A methionine near the end of the last helix of mouse interleukin-4 lies in the middle of the site covered by this antibody Fv, with heavy-chain loops gathered around it. Next to it is an acidic aspartate, and nearby a threonine-rich loop leads into another helix.

The target: HIHGCDKNHLREIIGILNEVTGEGTPCTEMDVPNVLTATKNTTESELVCRASKVLRIFYLKHGKTPCLKKNSSVLMELQRLFRAFRCLDSSISCTMNESKSTSLKDFLESLKSIMQMDYS

The starting antibody: VH: QVQLVQSGAEVKKPGASVKVSCKASGYNILASRINWVRQATGQGLEWMGWMNPESGRTGYAQKFQGRVTMTRNTSISTAYMELSSLRSEDTAVYYCARQPIGDDPPAGYAMDVWGQGTTVTVSS VL: QSVLTQPPSVSAAPGQKVTISCSGSSSNIGRLYVYWYQQLPGTAPKLLIYSDSNRPSGIPDRFSGSKSGTSATLGITGLQTGDEADYYCGTLDSSLGYASVFGGGTKLTVL

Predicted structure:
């Protein structure tokens, strides 16, 4: 797996994740696709690709839910996260599983763990 | 069954290099990282770094940067750790450990399966 | 000196309870997940607790993990002689570029 992120990019991504997963952050109970629940055959490249597709939701019009419209600072941070995450957006194709959702908070916490491990 | 089997004990002189192998079986090596951890006699665990078998990417502890190289051969499901410029302080048991990235098994990115260890003795 | 501080030893009688502490900082335990490993004499470490308080399959519920502030605690109830081992806490540390760090280890003796 090759991506265009250096450690400065990863530090920025982790920083944004720390901010948006902070206690009391509004709107984090909203549902997102539960794509970071990997199987024993899922690679890191596939998880990163799936995460990018979920983050893209906040760039599209349906990422502008009533809660996020009322809490524009949270939406702006999620959009900033997607822009920063683009350095991980490789040419690798992945499929999104139809199915289950999870909370945005749980998704972001899982993503933070992945990014912290990738930074190390 | 998931298993990591390491190469046998090594005796080396100061200044030499050692290369320890870690053969994985019972799971898809591309879906987990391999970490290397060492333990000198009577001492605690010391993390050396990780290697991603899918990409070949690595992250090394600062103490070992410049002396350690972690590699793999995915066709035989084997990871390697090579430590150069050996000193007596490098005498230790060296472990490889799997770090799964998925929820099967659910282990939260912990080192869930360890090899049996490889004793490396550095003496003149 | 370990980034994570554990008592060098603890002891208790069979059937009793013991706790093992792991003291860290805001760059590790305070913000990052804690793991616990058991190392029986002459063997490789074995994962005991992941993500602060979760047990992998096959670990009995008499082993528990918890965290408060910058300290983590491993609890073991119903002590058995087979629990004699070294126990290590581990985390990532953000001040070390998210390198993995271990505590110095705690030797448990069951008297």
């Amino acid at each position: 797996h090759i991506h265009g992120c250096d450690k400065n990019h990863l530090r920025e991504i982790i920083g944004i994740l720390n901010e948006v997963t902070g206690e009391g952050t509004p709107c984090t109970e909203m549902d997102v696709p539960n794509v970071l629940t990997a199987t024993k055959n899922t690679t890191e490249s596939e998880l990163v690709c799936r995460a990018s597709k979920v983050l893209r939701i906040f760039y599209l019009k349906h990422g502008k839910t009533p809660c996020l419209k009322k809490n524009s600072s949270v939406l702006m941070e999620l959009q900033r996260l997607f822009r920063a995450f683009r350095c991980l957006d490789s040419s690798i194709s992945c499929t999104m599983n139809e199915s289950k959702s999870t909370s945005l908070k749980d998704f972001l916490e899982s993503l933070k763990s992945i990014m912290q491990m990738d930074y190390s | 069954q998931v298993q990591l089997v390491q190469s046998g004990a090594e005796v080396k002189k100061p200044g030499a290099s050692v290369k320890v192998s870690c053969k994985a079986s019972g799971y898809n090596i591309l879906a987990s990282r391999i970490n290397w951890v060492r333990q000198a006699t009577g001492q605690g665990l010391e993390w050396m770094g990780w290697m991603n078998p899918e990409s070949g990417r690595t992250g090394y502890a600062q103490k070992f940067q410049g002396r350690v190289t972690m590699t793999r051969n995915t066709s035989i499901s084997t990871a390697y750790m090579e430590l150069s410029s050996l000193r007596s302080e490098d005498t230790a048991v060296y472990y490889c450990a799997r770090q799964p990235i998925g929820d099967d098994p659910p282990a939260g990115y912990a080192m869930d399966v360890w090899g049996q260890g490889t004793t490396v003795t550095v003496s003149s | 000196q370990s980034v994570l501080t554990q008592p060098p030893s603890v002891s208790a009688a069979p059937g009793q309870k013991v706790t093992i502490s792991c003291s860290g900082s805001s760059s590790n335990i305070g913000r990052l997940y804690v793991y616990w490993y058991q190392q029986l004499p002459g063997t490789a470490p074995k994962l005991l607790i992941y993500s602060d308080s979760n047990r992998p399959s096959g670990i009995p519920d008499r082993f528990s993990g918890s965290k408060s502030g910058t300290s983590a605690t491993l609890g073991i109830t119903g002590l058995q002689t087979g629990d004699e081992a070294d126990y290590y806490c581990g985390t990532l540390d953000s001040s070390l570029g998210y390198a993995s760090v271990f505590g110095g280890g705690t030797k448990l003796t069951v008297l």

All structures and binding changes here come from computer prediction, with nothing measured at the bench. Numbering runs sequentially along each chain, without an antibody numbering scheme. Each round makes replacements in the template, the best design so far.

## Round 1: Heavy-chain I101F+D104A

Q: Heavy-chain Ile101 rests against target Thr43, Glu44 and Leu47, and heavy-chain Asp104 against target Thr39. What do phenylalanine and alanine do here?

A: They are predicted to stabilize the complex greatly, and this becomes the template. The phenylalanine meets the same residues as the isoleucine, while the alanine only grazes target Thr37. The ring may fill the space better, or shedding a charge may ease burial of the loop; neither replacement can take sole credit.

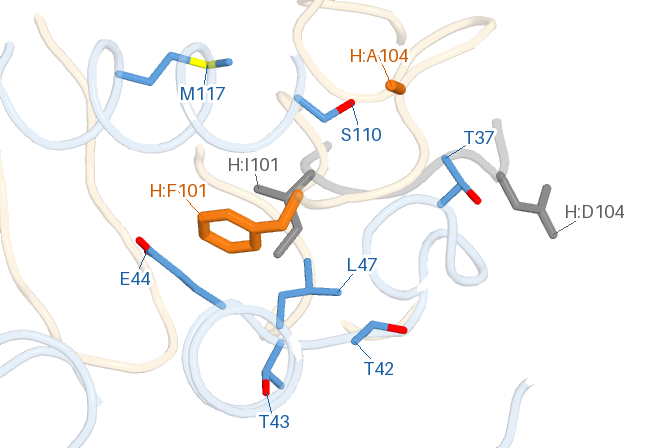
Heavy-chain I101F+D104A, with old side chains gray, new ones orange, and target residues including Thr37, Thr43, Glu44 and Leu47 blue. Only one of the repeated predictions is pictured each time, with dashes for its possible hydrogen bonds; the text counts only contacts that most of the models share.

## Round 2: Heavy-chain L30A + light-chain P56A

Q: Heavy-chain Leu30 brushes target Thr43, and light-chain Pro56 has no lasting contact. What if both become alanine?

A: The pair is predicted to be neutral, so the template stays. The heavy-chain alanine skims target Thr43 and Glu44. Heavy-chain Tyr27 settles against target Lys40, and heavy-chain Asn28 trades a hydrogen bond with target Asn41 for one with Lys40, perhaps an even exchange.

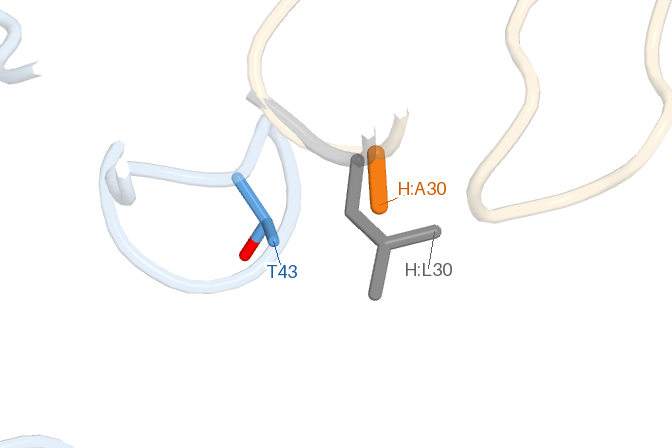
Heavy-chain L30A beside target Thr43.

## Round 3: Heavy-chain L30S+E54L

Q: Heavy-chain Leu30 is marginal, while heavy-chain Glu54 hydrogen-bonds to target Thr43 and Ser45 and the backbone of Glu44 and Ser45. How do serine and leucine compare?

A: The modelled interaction gets much weaker, with no reliable binding pose, and the template stands. Leucine cannot make the glutamate's hydrogen bonds, which makes it the likelier cause.

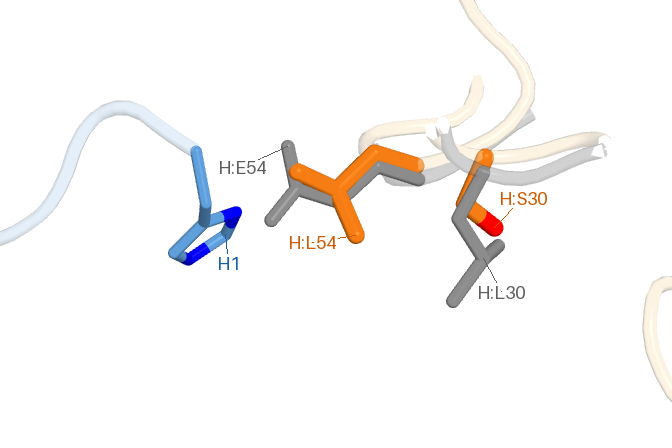
Heavy-chain L30S+E54L with target His1, the template overlaid on the new pose.

## Round 4: Heavy-chain L30A + light-chain G30A

Q: Heavy-chain Leu30 lightly touches target Thr43, and light-chain Gly30 has no regular partner on the target. What does this pair of alanines do?

A: It is predicted to be slightly beneficial and joins the template. Heavy-chain Tyr27 and Asn28 engage target Lys40, and heavy-chain Ala104 leans on target Ala38. The Lys40 contacts also appear in neutral round 2, and the light-chain alanine makes no steady contact, so the cause is unclear.

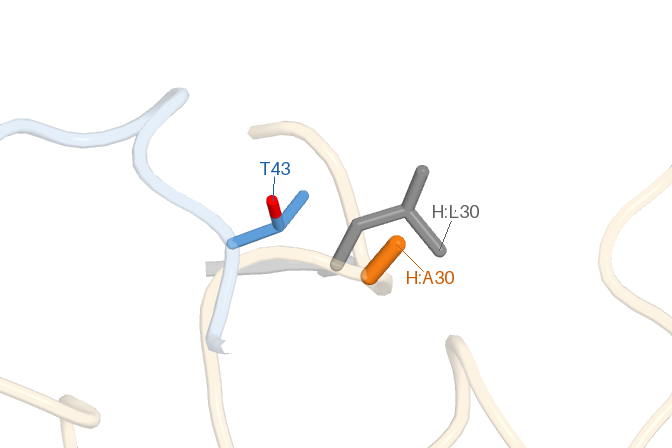
Heavy-chain L30A next to target Thr43.

## Round 5: Heavy-chain W50H + light-chain Y98L

Q: Heavy-chain Trp50 covers target Asp118 and hydrogen-bonds to the terminal Ser120. Light-chain Tyr98 lies against target Ile14, Gln116 and Tyr119. What happens with smaller side chains?

A: They are predicted to destabilize the complex and are dropped. Both turn to target Met117, the histidine bonding to its backbone and the leucine also touching Ser113. The large rings probably reach parts of the target's tail that these cannot.

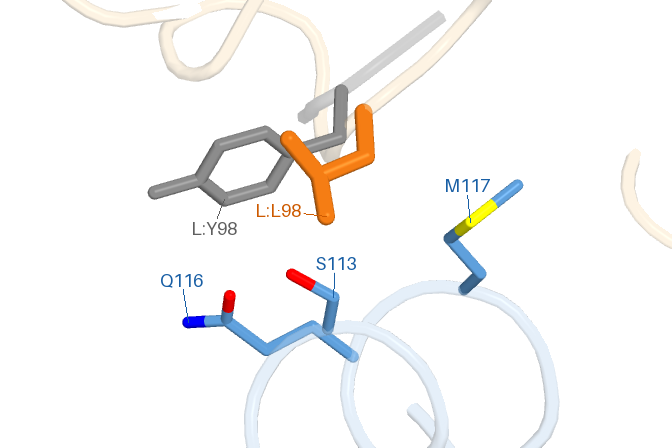
Light-chain Y98L with target Ser113, Gln116 and Met117, the template overlaid on the new pose.

## Round 6: Heavy-chain W50H+R57Y

Q: Heavy-chain Trp50 holds target Ser120, while heavy-chain Arg57 touches target His3 and forms a salt bridge with Asp118. How do histidine and tyrosine fare?

A: The pair is predicted to be strongly deleterious, leaving the template unchanged. The tyrosine bonds to target His3 and touches Tyr119, and the histidine again moves to Met117. These contacts apparently cannot repay losing both the salt bridge and the Ser120 bonds.

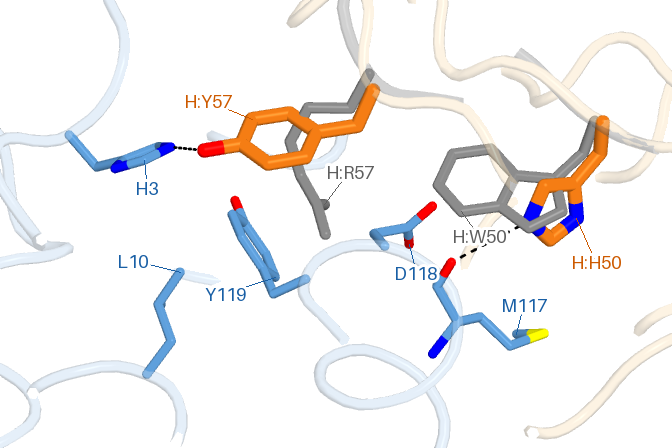
Heavy-chain W50H+R57Y with target His3, Met117, Asp118 and Tyr119, the template overlaid on the new pose.

## Round 7: Heavy-chain E54T+F101W

Q: Heavy-chain Glu54 bonds to target Thr43 and Ser45, and heavy-chain Phe101 sits on target Thr43 and Glu44. What about a shorter polar residue and a bigger ring?

A: The modelled interaction gets far weaker and the pose becomes uncertain, so neither is kept. Threonine probably lacks the reach and charge of glutamate, though the tryptophan could also crowd the site.

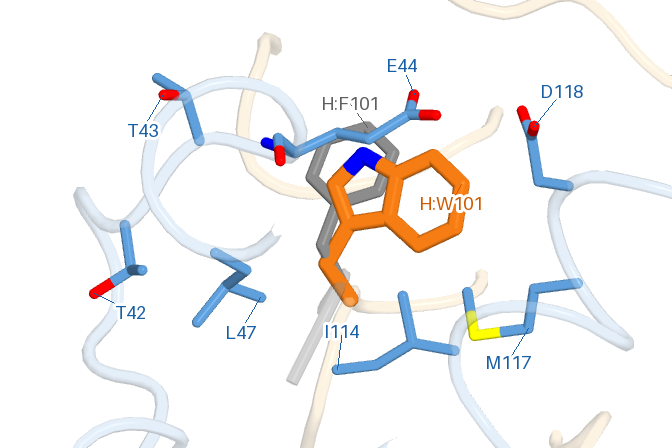
Heavy-chain F101W among target Thr43, Glu44, Leu47 and Met117.

## Round 8: Heavy-chain G26W+R57H

Q: Heavy-chain Gly26 grazes target Lys40, and heavy-chain Arg57 pairs with target Asp118. What follows from tryptophan and histidine?

A: The modelled interaction probably gets weaker, and the template stays. The tryptophan still hardly reaches target Lys40, while the histidine contacts target His1 and forms no salt bridge. That missing charge pair is a plausible cause.

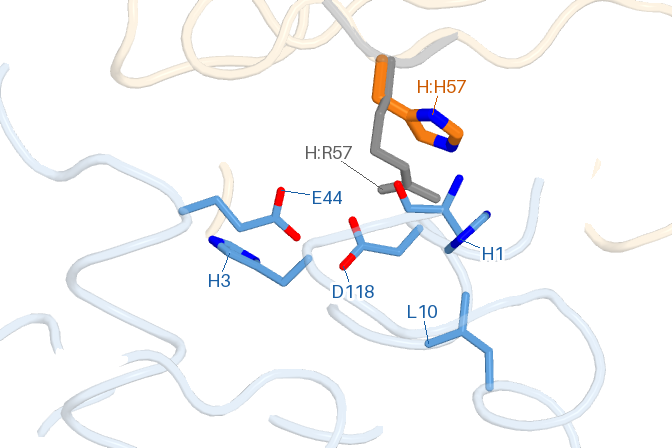
Heavy-chain R57H with target His1, His3 and Asp118.

## Round 9: Heavy-chain D103T+Y109G

Q: Heavy-chain Asp103 bonds backbone to backbone with target Leu36 and Ala38. Heavy-chain Tyr109 bonds to target Ser110 and lies along Ser113 and Met117. What do threonine and glycine change?

A: They are predicted to destabilize the complex and are set aside. The pose shifts, the glycine makes no lasting contact, and the threonine keeps only the bond to target Leu36. Losing the ring's support against the helix may matter, as may the missing backbone bond.

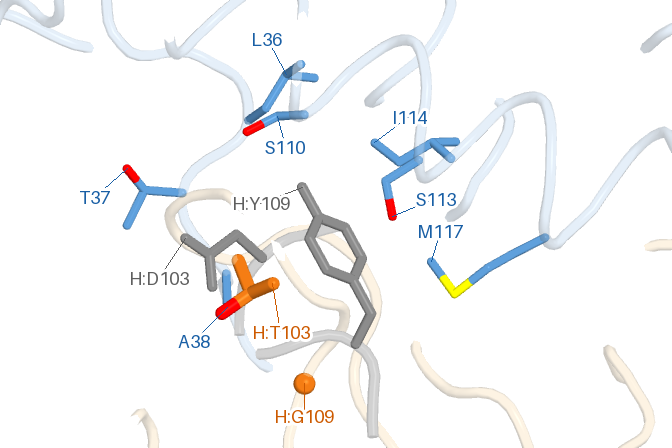
Heavy-chain D103T+Y109G with target Leu36, Ala38, Ser110, Ser113 and Met117.

## Round 10: Heavy-chain D103G + light-chain L92K

Q: Heavy-chain Asp103 holds target Leu36 and Ala38 through its backbone, and light-chain Leu92 skims target Gln116 and Met117. How do glycine and lysine perform?

A: They are predicted to be highly deleterious, yielding no convincing pose, and the template remains. Glycine may loosen the loop, or lysine may bury an unpaired charge; this round cannot separate the two.

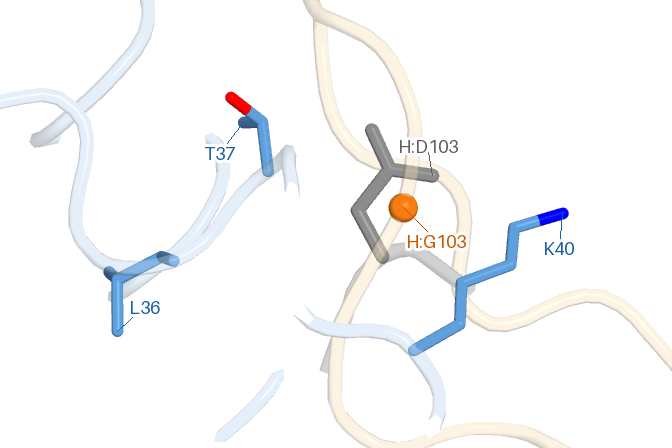
Heavy-chain D103G with target Leu36, Thr37 and Lys40.

## Round 11: Heavy-chain A31S+D103T

Q: Heavy-chain Ala31 nestles against target Asn41 and Thr42, while heavy-chain Asp103 pairs with the backbone of target Leu36 and Ala38. What does a hydroxyl at each position do?

A: The modelled interaction gets weaker, so the template holds. The serine bonds to the backbone of target Lys40 but leaves Thr42. As in round 9, the threonine loses the bond to target Ala38, suggesting that its branched side chain disturbs the loop's shape, although it is never tested alone.

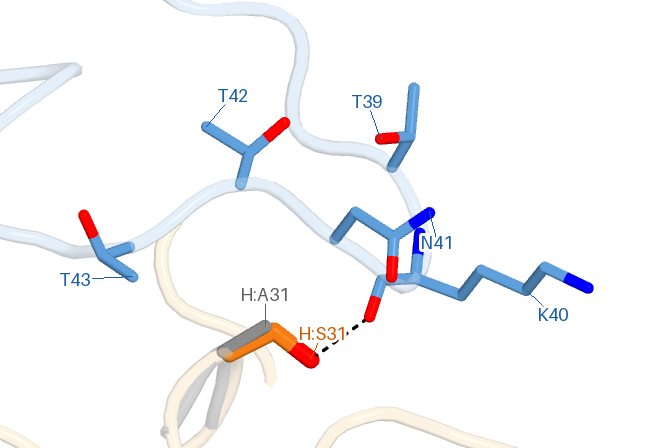
Heavy-chain A31S beside target Lys40, Asn41 and Thr42.

## Round 12: Heavy-chain A104P

Q: Heavy-chain Ala104 touches target Ala38. What is the effect of a more rigid proline?

A: It is predicted to be neutral and is not carried forward. Proline keeps the same contact, so the loop's shape probably already accommodates its ring.

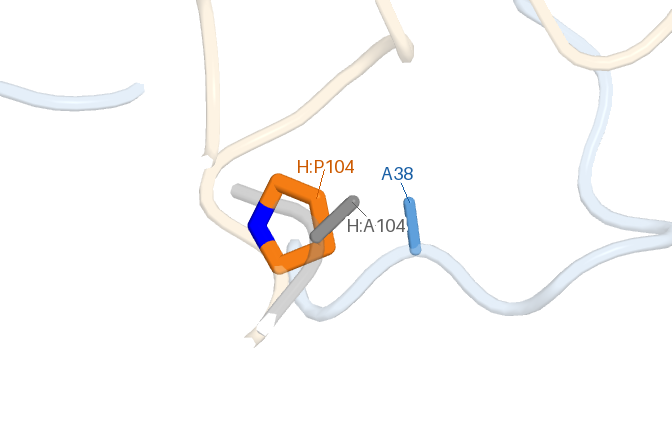
Heavy-chain A104P against target Ala38.

## Round 13: Heavy-chain Y109H + light-chain G97S

Q: Heavy-chain Tyr109 spans target Ser110, Ser113 and Met117, and light-chain Gly97 just reaches target Tyr119 and Ser120. What about histidine and serine?

A: The modelled interaction is essentially unchanged, and the template stays. The histidine retains only target Met117, while the serine rests on target Tyr119 and heavy-chain Arg33 gains a salt bridge with target Glu44. A smaller ring may suffice, or the gains may offset its losses.

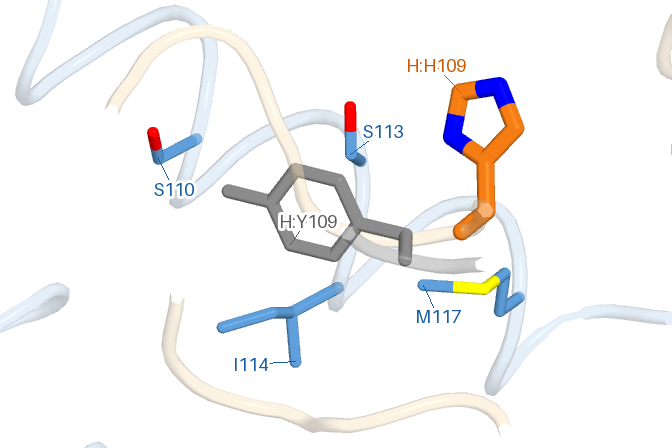
Heavy-chain Y109H with target Ser110, Ser113, Ile114 and Met117.

## Round 14: Heavy-chain R33I+Q99F

Q: Heavy-chain Arg33 and Gln99 both press on target Met117, and the arginine also bonds to its backbone and pairs with target Asp118. How do hydrophobic replacements fare?

A: They are predicted to destabilize the complex severely and are discarded. No dependable pose emerges. Methionine is greasy, but its backbone and the neighbouring aspartate probably need a polar partner, and the phenylalanine may also be too bulky.

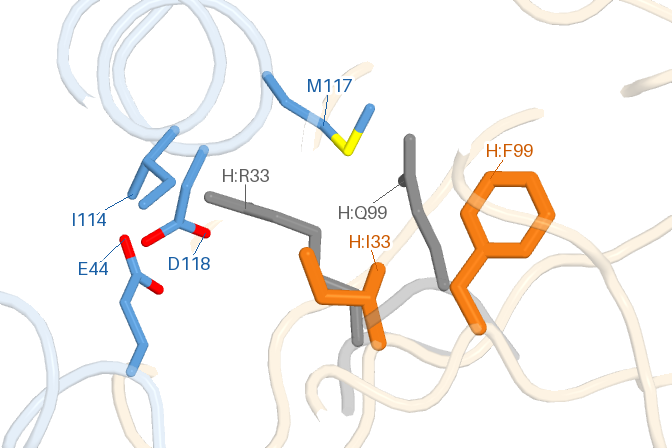
Heavy-chain R33I+Q99F with target Glu44, Ile114, Met117 and Asp118.

## Round 15: Heavy-chain D103W

Q: Heavy-chain Asp103 makes backbone hydrogen bonds with target Leu36 and Ala38. What happens when it becomes tryptophan?

A: The replacement is predicted to be beneficial and enters the template. Both backbone bonds persist and no new contact appears, so the contacts do not explain the gain. Tryptophan may favor the bound shape of the loop. Removing the charge is not clearly enough, since the threonine and glycine variants remove it too.

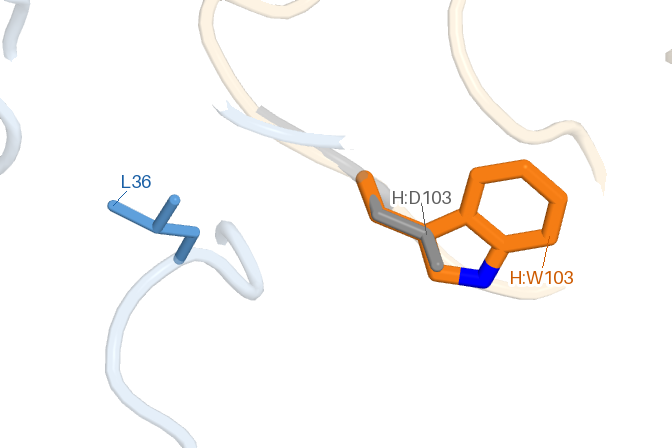
Heavy-chain D103W beside target Leu36.

## Round 16: Heavy-chain E54L

Q: Heavy-chain Glu54 touches target Ile2 and bonds to Thr43 and Ser45, but sits near the like charge of target Glu44. What does leucine do on its own?

A: The modelled interaction gets much weaker, without a trustworthy pose, and the template keeps its glutamate. This isolates the suspect from round 3. A carboxylate suits the hydroxyls and exposed backbone amides at the start of a helix, and those bonds likely outweigh the repulsion.

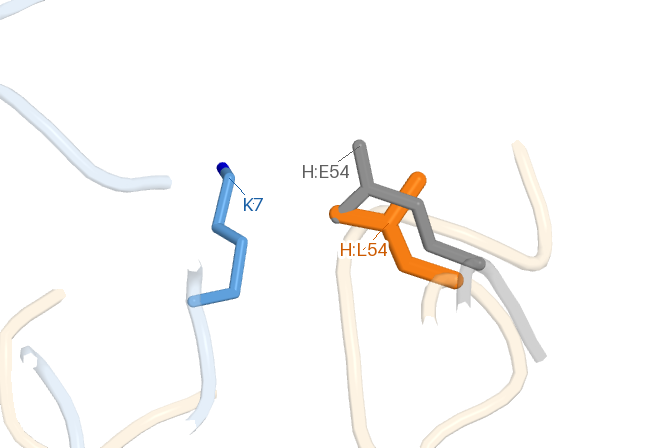
Heavy-chain E54L with target Lys7, the template overlaid on the new pose.

## Round 17: Heavy-chain W50H+G102R

Q: Heavy-chain Trp50 engages target Asp118 and Ser120, while heavy-chain Gly102 hovers near target Leu36, Ala38, Leu47 and Ile114. What comes of histidine and arginine?

A: Together they are predicted to be strongly deleterious and are not adopted. The arginine reaches target Leu36, Ser110, Ser113 and Ile114, but the histidine only brushes Met117, and heavy-chain Glu54 lets go of target Thr43. Every W50H variant loses the Ser120 bonds and the hydrogen bond to Thr43, which points toward the histidine without clearing the arginine.

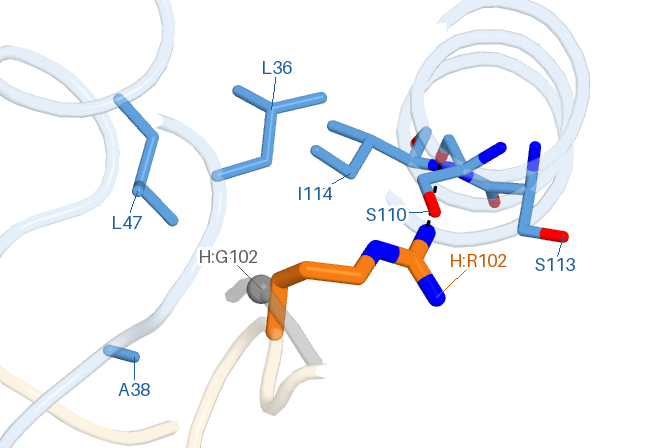
Heavy-chain G102R among target Leu36, Ala38, Ser110, Ser113 and Ile114.

## Round 18: Light-chain L32A

Q: Light-chain Leu32 makes glancing contact with target Gln116. What does trimming it to alanine do?

A: It is predicted to destabilize the complex, so the leucine stays. The alanine has no steady contact, but so small a loss hardly explains the result. The leucine may help support neighbouring antibody loops.

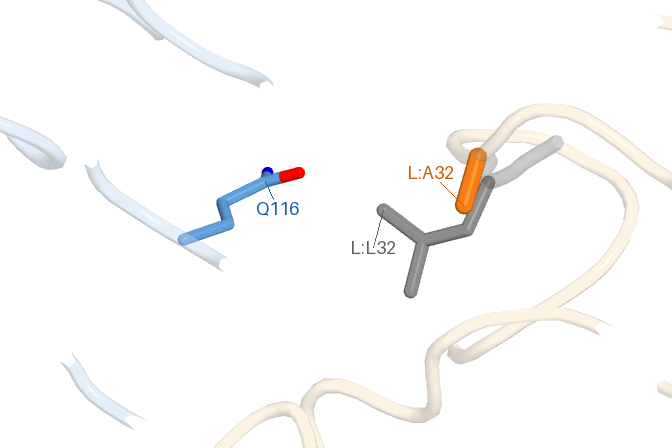
Light-chain L32A near target Gln116.

## The final design

The best design comes from round 15 and carries heavy-chain L30A+I101F+D103W+D104A with light-chain G30A. Its modelled interaction is far stronger than that of the starting antibody, and its interface is predicted with confidence.

The final antibody: VH: QVQLVQSGAEVKKPGASVKVSCKASGYNIAASRINWVRQATGQGLEWMGWMNPESGRTGYAQKFQGRVTMTRNTSISTAYMELSSLRSEDTAVYYCARQPFGWAPPAGYAMDVWGQGTTVTVSS VL: QSVLTQPPSVSAAPGQKVTISCSGSSSNIARLYVYWYQQLPGTAPKLLIYSDSNRPSGIPDRFSGSKSGTSATLGITGLQTGDEADYYCGTLDSSLGYASVFGGGTKLTVL

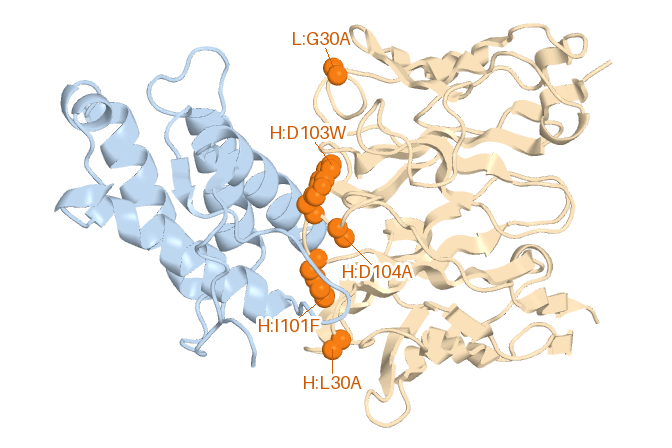
The whole final complex, with the target pale blue, the antibody pale orange and side chains that differ from the start as orange spheres.

## What this target wants

At the start of the helix by target Thr43 and Ser45, the predictions favor a long hydrogen-bond acceptor, heavy-chain Glu54. Around target Met117, Asp118 and the tail, they favor positive charges and large rings: heavy-chain Arg33, Arg57 and Trp50, light-chain Tyr98, and a ring at heavy-chain 109. The evidence for this second group comes from paired replacements, so each member's share is uncertain.

Along the target loop, the predictions favor intact backbone bonds to Leu36 and Ala38, with tryptophan at heavy-chain 103, and phenylalanine at heavy-chain 101 combined with a compact, uncharged residue at 104.

They argue against making the polar anchors hydrophobic, shrinking the rings at the target's tail, or trimming light-chain Leu32 just because it looks peripheral. In these predictions, new contacts seldom make up for a lost anchor.